Researcher: A histidine stands out at this site, on a helix in the C-terminal portion of a Pseudomonas transcriptional regulatory protein.

The target is: MFRPPRTHEILTVEDLFLNVTQYKVVRDGKPLRLNPTNIEVLALLMRRSPAIVTQSEIATVLWGDGTLKNKNGVATRIHEIRQVVDIGFEVALIHTLHGVGYRLAAVEDAPEKGLVHQQS

The starting nanobody is: EVQLVESGGGLVQAGGSLRLSCAASGFTFPIYATDWYRQAPGKQRVVVASIFSDGTPKYSNSVKGRFTISRDNAKNTVYLQMNSLKPEDTAVYYCAAEAYDEELDADGEYWGQGTQVTVSS

Predicted starting complex, target first:
Amino acid sequence: MFRPPRTHEILTVEDLFLNVTQYKVVRDGKPLRLNPTNIEVLALLMRRSPAIVTQSEIATVLWGDGTLKNKNGVATRIHEIRQVVDIGFEVALIHTLHGVGYRLAAVEDAPEKGLVHQQS
Amino acid sequence: EVQLVESGGGLVQAGGSLRLSCAASGFTFPIYATDWYRQAPGKQRVVVASIFSDGTPKYSNSVKGRFTISRDNAKNTVYLQMNSLKPEDTAVYYCAAEAYDEELDADGEYWGQGTQVTVSS
Repeated sequence: MFRPPRTHEILTVEDLFLNVTQYKVVRDGKPLRLNPTNIEVLALLMRRSPAIVTQSEIATVLWGDGTLKNKNGVATRIHEIRQVVDIGFEVALIHTLHGVGYRLAAVEDAPEKGLVHQQS
Repeated sequence: EVQLVESGGGLVQAGGSLRLSCAASGFTFPIYATDWYRQAPGKQRVVVASIFSDGTPKYSNSVKGRFTISRDNAKNTVYLQMNSLKPEDTAVYYCAAEAYDEELDADGEYWGQGTQVTVSS
């Protein structure tokens, strides 16, 4: 089953809060602005936290079937979201796992692939 | 193998200018979005400028009007022109890029080693 009832869906990871029904995103008490498509991608990452979400799974949210409609489409969306969610905060929540996918988490013992390491 | 290499850092007096370059090598795909981050001693790494895949620039409030990000897709190089430099701009500057990597059939994230910028008063 793929769709929960839609009366209210509220997701929380660390200090990041998302009301999916109202498209309201808050981090550390500060409201953030994301377009509806990016909110759906953020919701997927938050529902799956701290598990890895693949590029194909994100493409399914974006285009309905996991097929990349352009090669850069997922990376572009993740970049847009990261620049809203993580900019200016001490802990980055959105992590790229090089060659694998993406994860939303702040748990310090969560594994990251060692192919290309983020320098923070 | 994809690598990002920053260059153009150095020592400059307040009010001066520097141009940083971020050259990508080993790419079999175009640079999609590229960010310049900086990290001052004892501080978190923060973004100062971004250039999105469509060429749209974005700047942090601390550098708007003084810094200009641009890119040359034919050379896989992103530039940061830094004018009217202030001592508070002193930091290690890093470039970072995300792009679809055809060898991985997946997105890759790439960081440079950083280049030091020091602005004396």

Numbering is sequential along each chain, not by antibody convention. How do they meet?

Modeller: That histidine, target His79, meets the binder's CDR1 and CDR2 loops, while CDR3 spreads across target Gln55, Lys71, Arg82 and His98. Every structure and outcome here is a computed prediction, not a laboratory measurement.

Researcher: The first mutant changes binder Phe52 to Thr in CDR2, with Glu98 to Gln and Tyr100 to Glu in CDR3. What happens?

Modeller: Phe52 touches target His79 and Glu80, Glu98 pairs with target Arg82, and Tyr100 rests against target Gln55, Leu68 and Lys71. The modelled interaction gets much weaker, with no reliable placement. Losing two rings and a salt bridge may explain it.

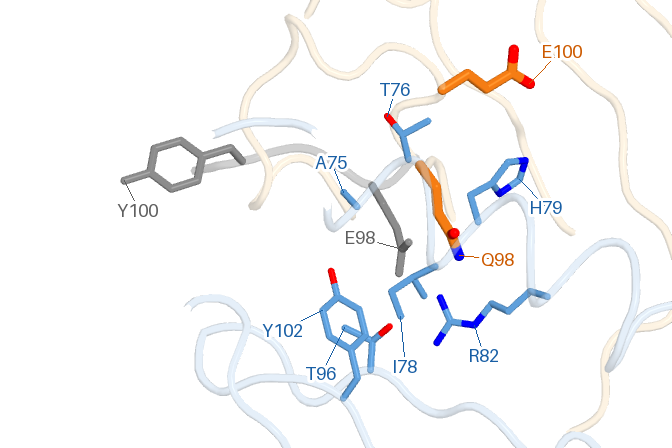
Glu98 to Gln and Tyr100 to Glu near target His79 and Arg82, with old side chains gray, new ones orange and target residues blue. In every panel, a dashed line is a polar contact in that particular model; the discussion ignores those that don't recur across predictions.

Researcher: What about Thr56 to Gly, Glu98 to Asp and Ala99 to Ser?

Modeller: Only Glu98 has steady contacts, with target Arg82 and Thr96. This is a far poorer predicted binder. No dependable pose emerges to explain why.

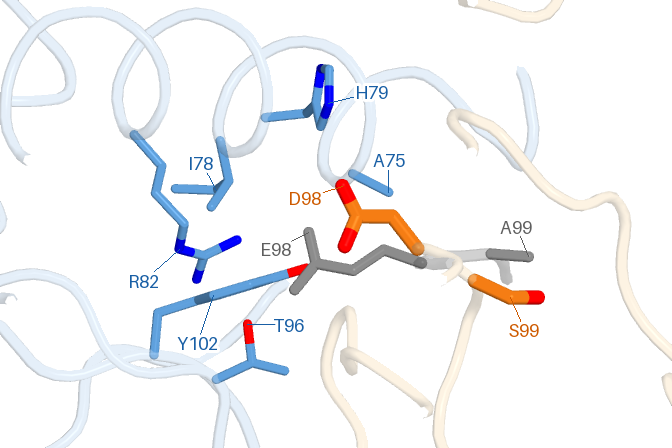
Glu98 to Asp and Ala99 to Ser near target Arg82 and Thr96.

Researcher: And Tyr32 to Val in CDR1, with Gly108 to Ala and Glu109 to Arg in CDR3?

Modeller: Tyr32 hydrogen-bonds to target Asn72, Gly108 grazes target His98, and Glu109 meets target Thr96 and His98. The combination is predicted to strengthen binding and becomes the parent sequence, the base for subsequent replacements. Val32 fits against target Asn72, Ala75 and Thr76, Ala108 against His98, and Arg109 against Arg82 and Thr96. Binder Ser50 takes over from Asp35 in bonding to target His79. The added packing may outweigh repulsion between the arginines.

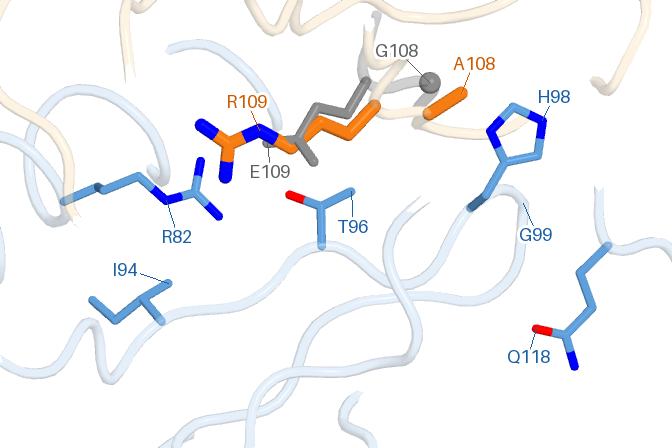
Glu109 to Arg and Gly108 to Ala near target Arg82, Thr96 and His98.

Researcher: How do Asp35 to Asn and Tyr100 to Phe fare?

Modeller: Asp35 in CDR1 now only brushes target His79 and Gln83, while Tyr100 lies against target Gln55, Leu68, Lys71 and Asn72. The pair is predicted to destabilize the complex greatly, leaving its geometry uncertain. The lost charge or hydroxyl could matter.

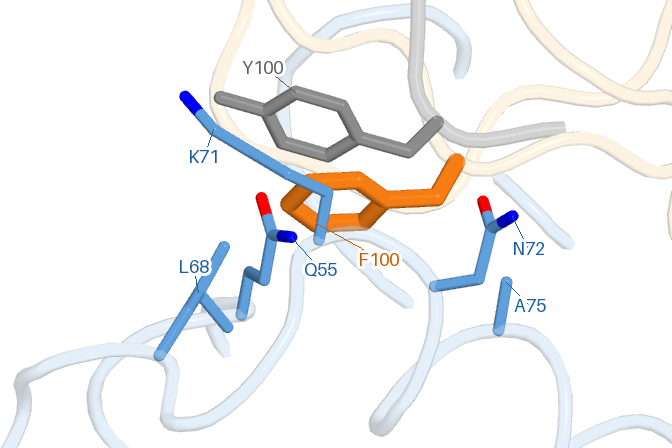
Tyr100 to Phe near target Gln55, Leu68 and Lys71.

Researcher: What of Pro30 to Thr and Asp35 to His, both in CDR1?

Modeller: Pro30 skims target Asn72, and Asp35 skims target His79 and Gln83. Predicted binding weakens sharply, and no clear pose remains. Such light contacts don't explain it, though loop shape might.

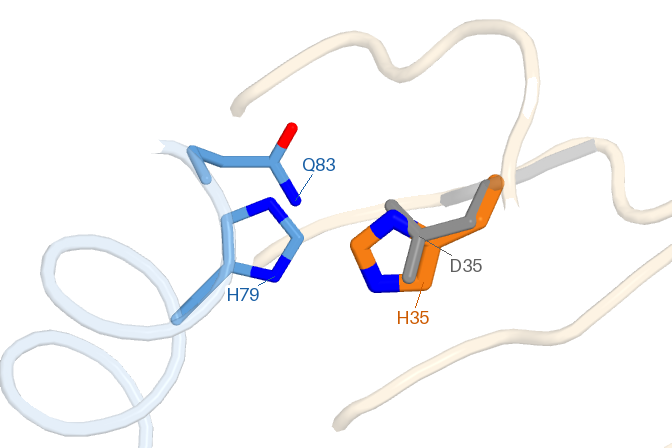
Asp35 to His near target His79 and Gln83.

Researcher: And Val32 to Leu with Tyr110 to Gln?

Modeller: Val32 sits against target Asn72, Ala75 and Thr76, and Tyr110 in CDR3 against target His98. This is predicted to be severely damaging, with no trustworthy arrangement. Leucine may crowd the helix, or the histidine may need its aromatic partner.

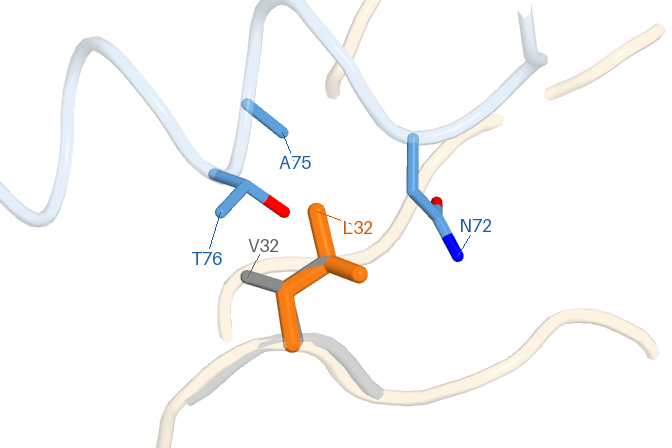
Val32 to Leu near target Asn72, Ala75 and Thr76.

Researcher: What follows from Lys58 to Asn and Glu98 to Asp?

Modeller: Lys58 in CDR2 lightly contacts target Gln83 and Ile87, and Glu98 engages target Arg82 and Thr96. The modelled interaction gets stronger, making this the parent sequence. Asp98 keeps the salt bridge but loses Thr96, and Asn58 remains peripheral, so the contacts don't explain the gain. Asp98 also appears in the second mutant, so that loss probably involves the accompanying sequence.

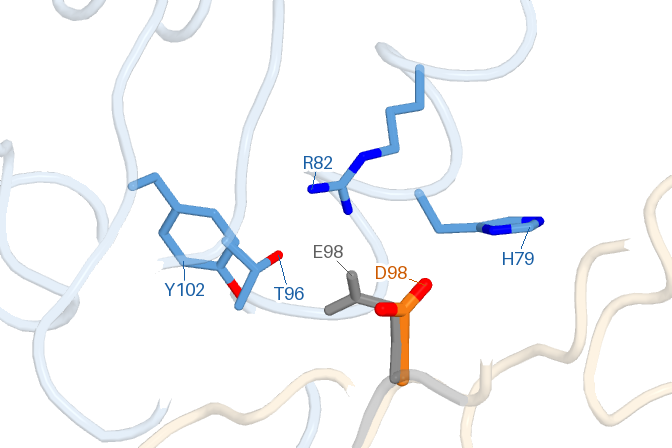
Glu98 to Asp near target Arg82 and Thr96.

Researcher: Suppose Val32 goes back to Tyr and Asp98 to Glu?

Modeller: Val32 touches the target helix around Ala75, and Asp98 pairs with target Arg82. The mutant is a much poorer predicted binder, without a settled pose. Both residues are accommodated in the starting design, so their extra size may conflict with the intervening replacements.

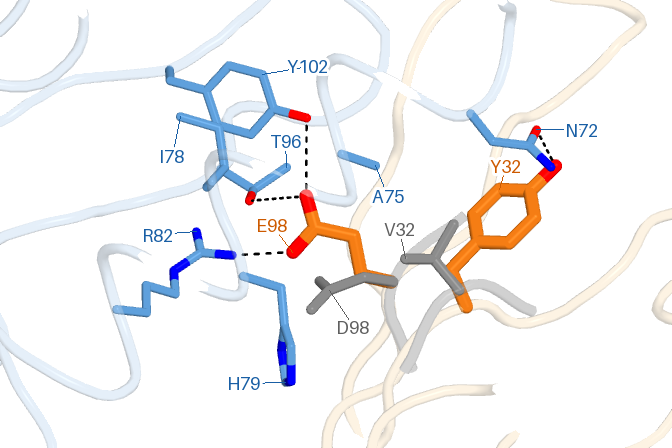
Val32 to Tyr and Asp98 to Glu near target Asn72 and Arg82.

Researcher: How about Asp35 to Asn, Tyr59 to Phe and Asp107 to Thr?

Modeller: Asp35 and Tyr59 make only glancing contacts, but Asp107 in CDR3 hydrogen-bonds to target Gln55 and Tyr102. These replacements are predicted to weaken binding greatly, and placement becomes unreliable. Disrupting those bonds is a plausible cause, although Asp35 changes too.

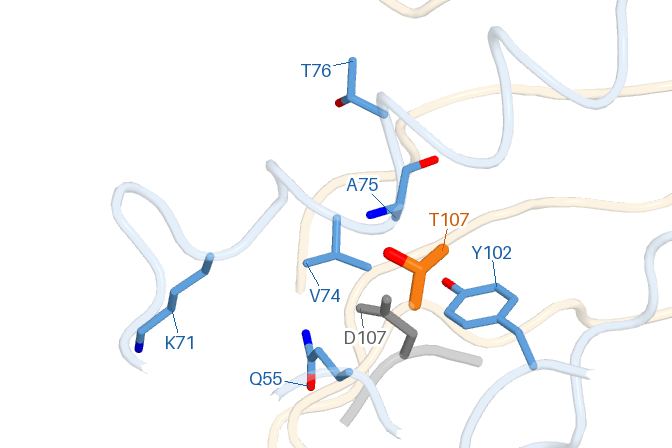
Asp107 to Thr near target Gln55 and Tyr102.

Researcher: And Val32 to Tyr, Phe52 to Leu and Arg109 to Glu?

Modeller: Val32 occupies its helix patch, Phe52 meets target Thr76 and His79, and Arg109 lies along target Arg82 and Thr96. The modelled interaction gets far weaker, with no convincing pose. Tyr32 is again a suspect, but it isn't isolated.

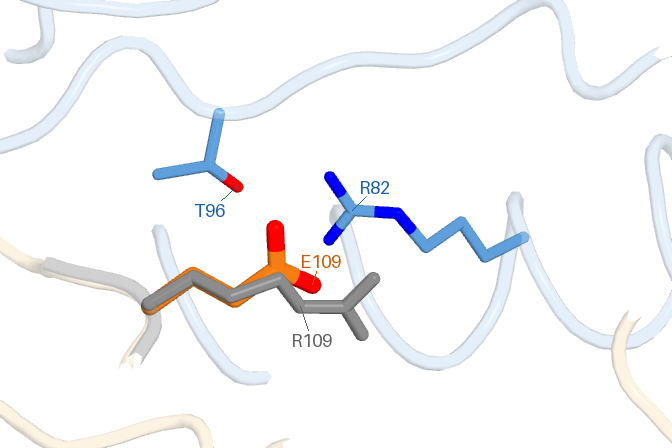
Arg109 to Glu near target Arg82 and Thr96.

Researcher: What about Ala33 to Gly, Phe52 to Leu and Thr56 to Gly?

Modeller: Ala33 and Phe52 both touch target His79, while Thr56 in CDR2 has no steady partner. The set is predicted to stabilize the complex and becomes the parent sequence. Gly33 eases off His79, Leu52 reaches target His79, Glu80 and Gln83, and the Gly56 backbone hydrogen-bonds to Gln83. Binder Phe29, Pro30 and Val46 gain contacts, while CDR3 gives up some. Smaller side chains may let the nanobody settle more snugly along the helix.

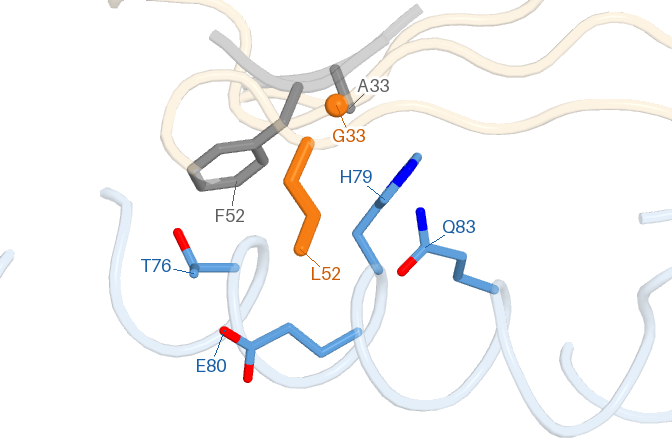
Phe52 to Leu and Ala33 to Gly near target His79, Glu80 and Gln83.

Researcher: How do Leu52 to Gln, Tyr59 to Arg and Tyr110 to Ala compare?

Modeller: Leu52 holds those helix contacts, Tyr59 grazes target Ile87, and Tyr110 leans on target His98. This is a poorer predicted binder, though less drastically than the earlier losses. Gln52 retains only target Gln83, Arg59 stays marginal, and Ala110 loses His98. Framework contacts with target Gly88 and Phe89 also disappear, so reduced packing is the likely cost.

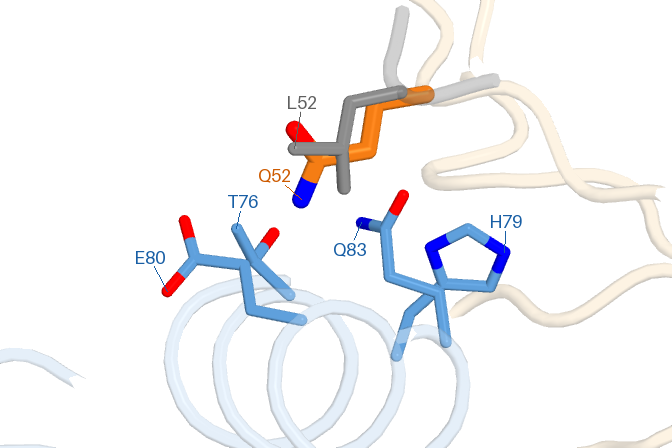
Leu52 to Gln near target His79, Glu80 and Gln83.

Researcher: And Val32 to Trp with Ser50 to Arg?

Modeller: Val32 faces target Ala75 and its neighbours, and Ser50 in CDR2 hydrogen-bonds to target His79 and Gln83. The pair is predicted to be highly damaging, with no credible placement. Either large side chain could obstruct the approach to the helix.

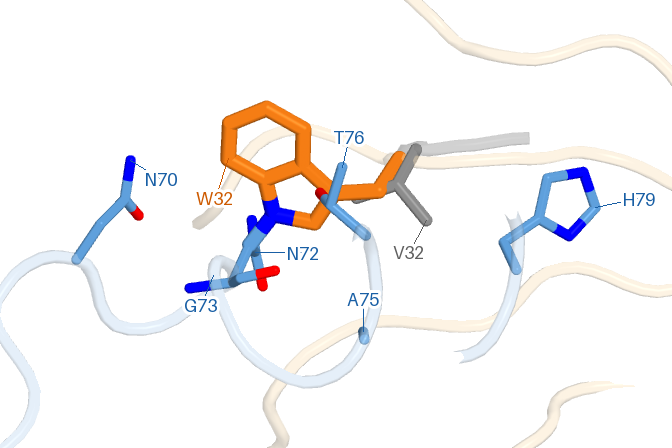
Val32 to Trp near target Asn72, Ala75 and Thr76.

Researcher: What of Val32 to His, Asp54 to Ser and Leu104 to Tyr?

Modeller: Val32 has the same partners, Asp54 in CDR2 has no steady ones, and Leu104 in CDR3 touches target His98. The modelled interaction gets much weaker. Yet His32 keeps the helix contacts and adds a hydrogen bond to target Thr76, and Tyr104 still meets His98. Binder Phe29, Pro30 and Ser50 lose interactions, suggesting that a local gain comes with a poorer overall fit.

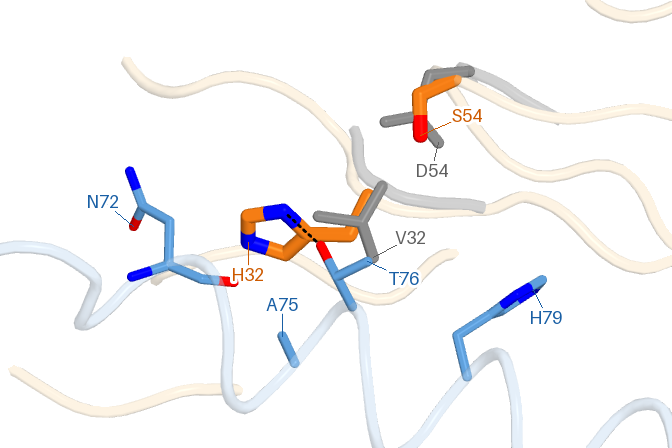
Val32 to His and Asp54 to Ser near target Asn72 and Thr76.

Researcher: And Asn58 to Gly, Leu104 to Trp and Asp107 to Lys?

Modeller: Asn58 now bonds to the backbone of target Gln83, Leu104 meets target His98, and Asp107 links target Gln55, Ala75, Gly99 and Tyr102. This is predicted to destabilize the complex severely, leaving no dependable pose. Charge reversal probably disrupts that network, though the other replacements may contribute.

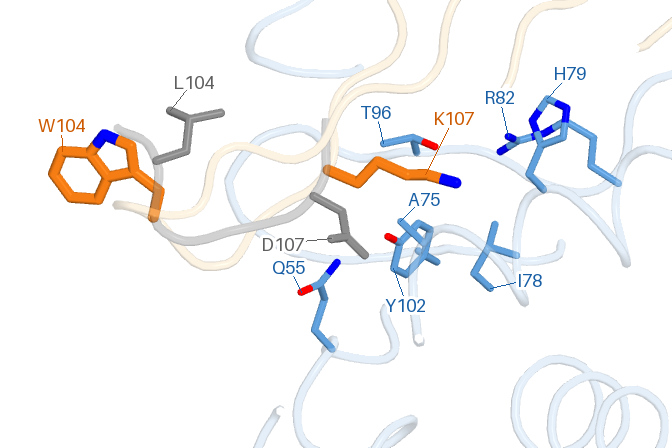
Asp107 to Lys and Leu104 to Trp near target Gln55, Ala75 and Tyr102.

Researcher: Which design is best overall?

Modeller: The current parent sequence, a far better predicted binder than the start, carries Val32, Gly33, Leu52, Gly56, Asn58, Asp98, Ala108 and Arg109.

Its sequence is: EVQLVESGGGLVQAGGSLRLSCAASGFTFPIVGTDWYRQAPGKQRVVVASILSDGGPNYSNSVKGRFTISRDNAKNTVYLQMNSLKPEDTAVYYCAADAYDEELDADARYWGQGTQVTVSS

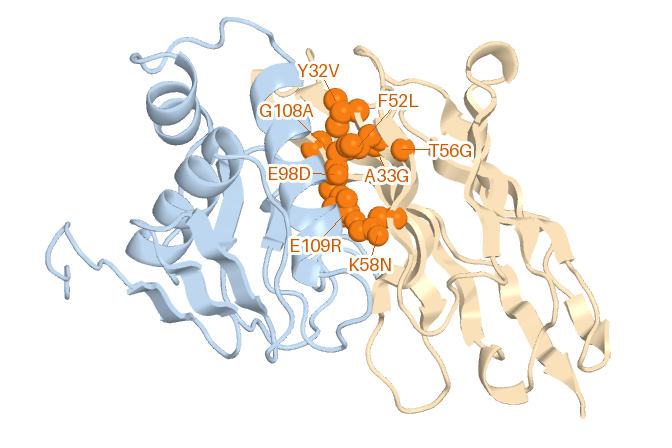
The final complex, with target pale blue, binder pale orange and side chains that differ from the start as orange spheres.

Researcher: What does this target want from a binder?

Modeller: The predictions favor compact side chains along the target helix: hydrophobic Val32 and Leu52, small polar Ser50 and Asn58, and glycine at 33 and 56. In CDR3 they favor Asp98 opposite target Arg82, Asp107 bonded to target Gln55 and Tyr102, and Tyr100 against target Lys71 and Asn72. Binder Leu104, Ala108 and Tyr110 surround target His98, while framework Val46 and Val47 cover the target loop around Gly88.

They disfavor mutants that add bulk at binder positions 32 or 50, replace Asp35, Tyr100 or Asp107, or strip hydrophobic packing from 52 and 110. Every mutant combines replacements, so each single-position preference remains an inference.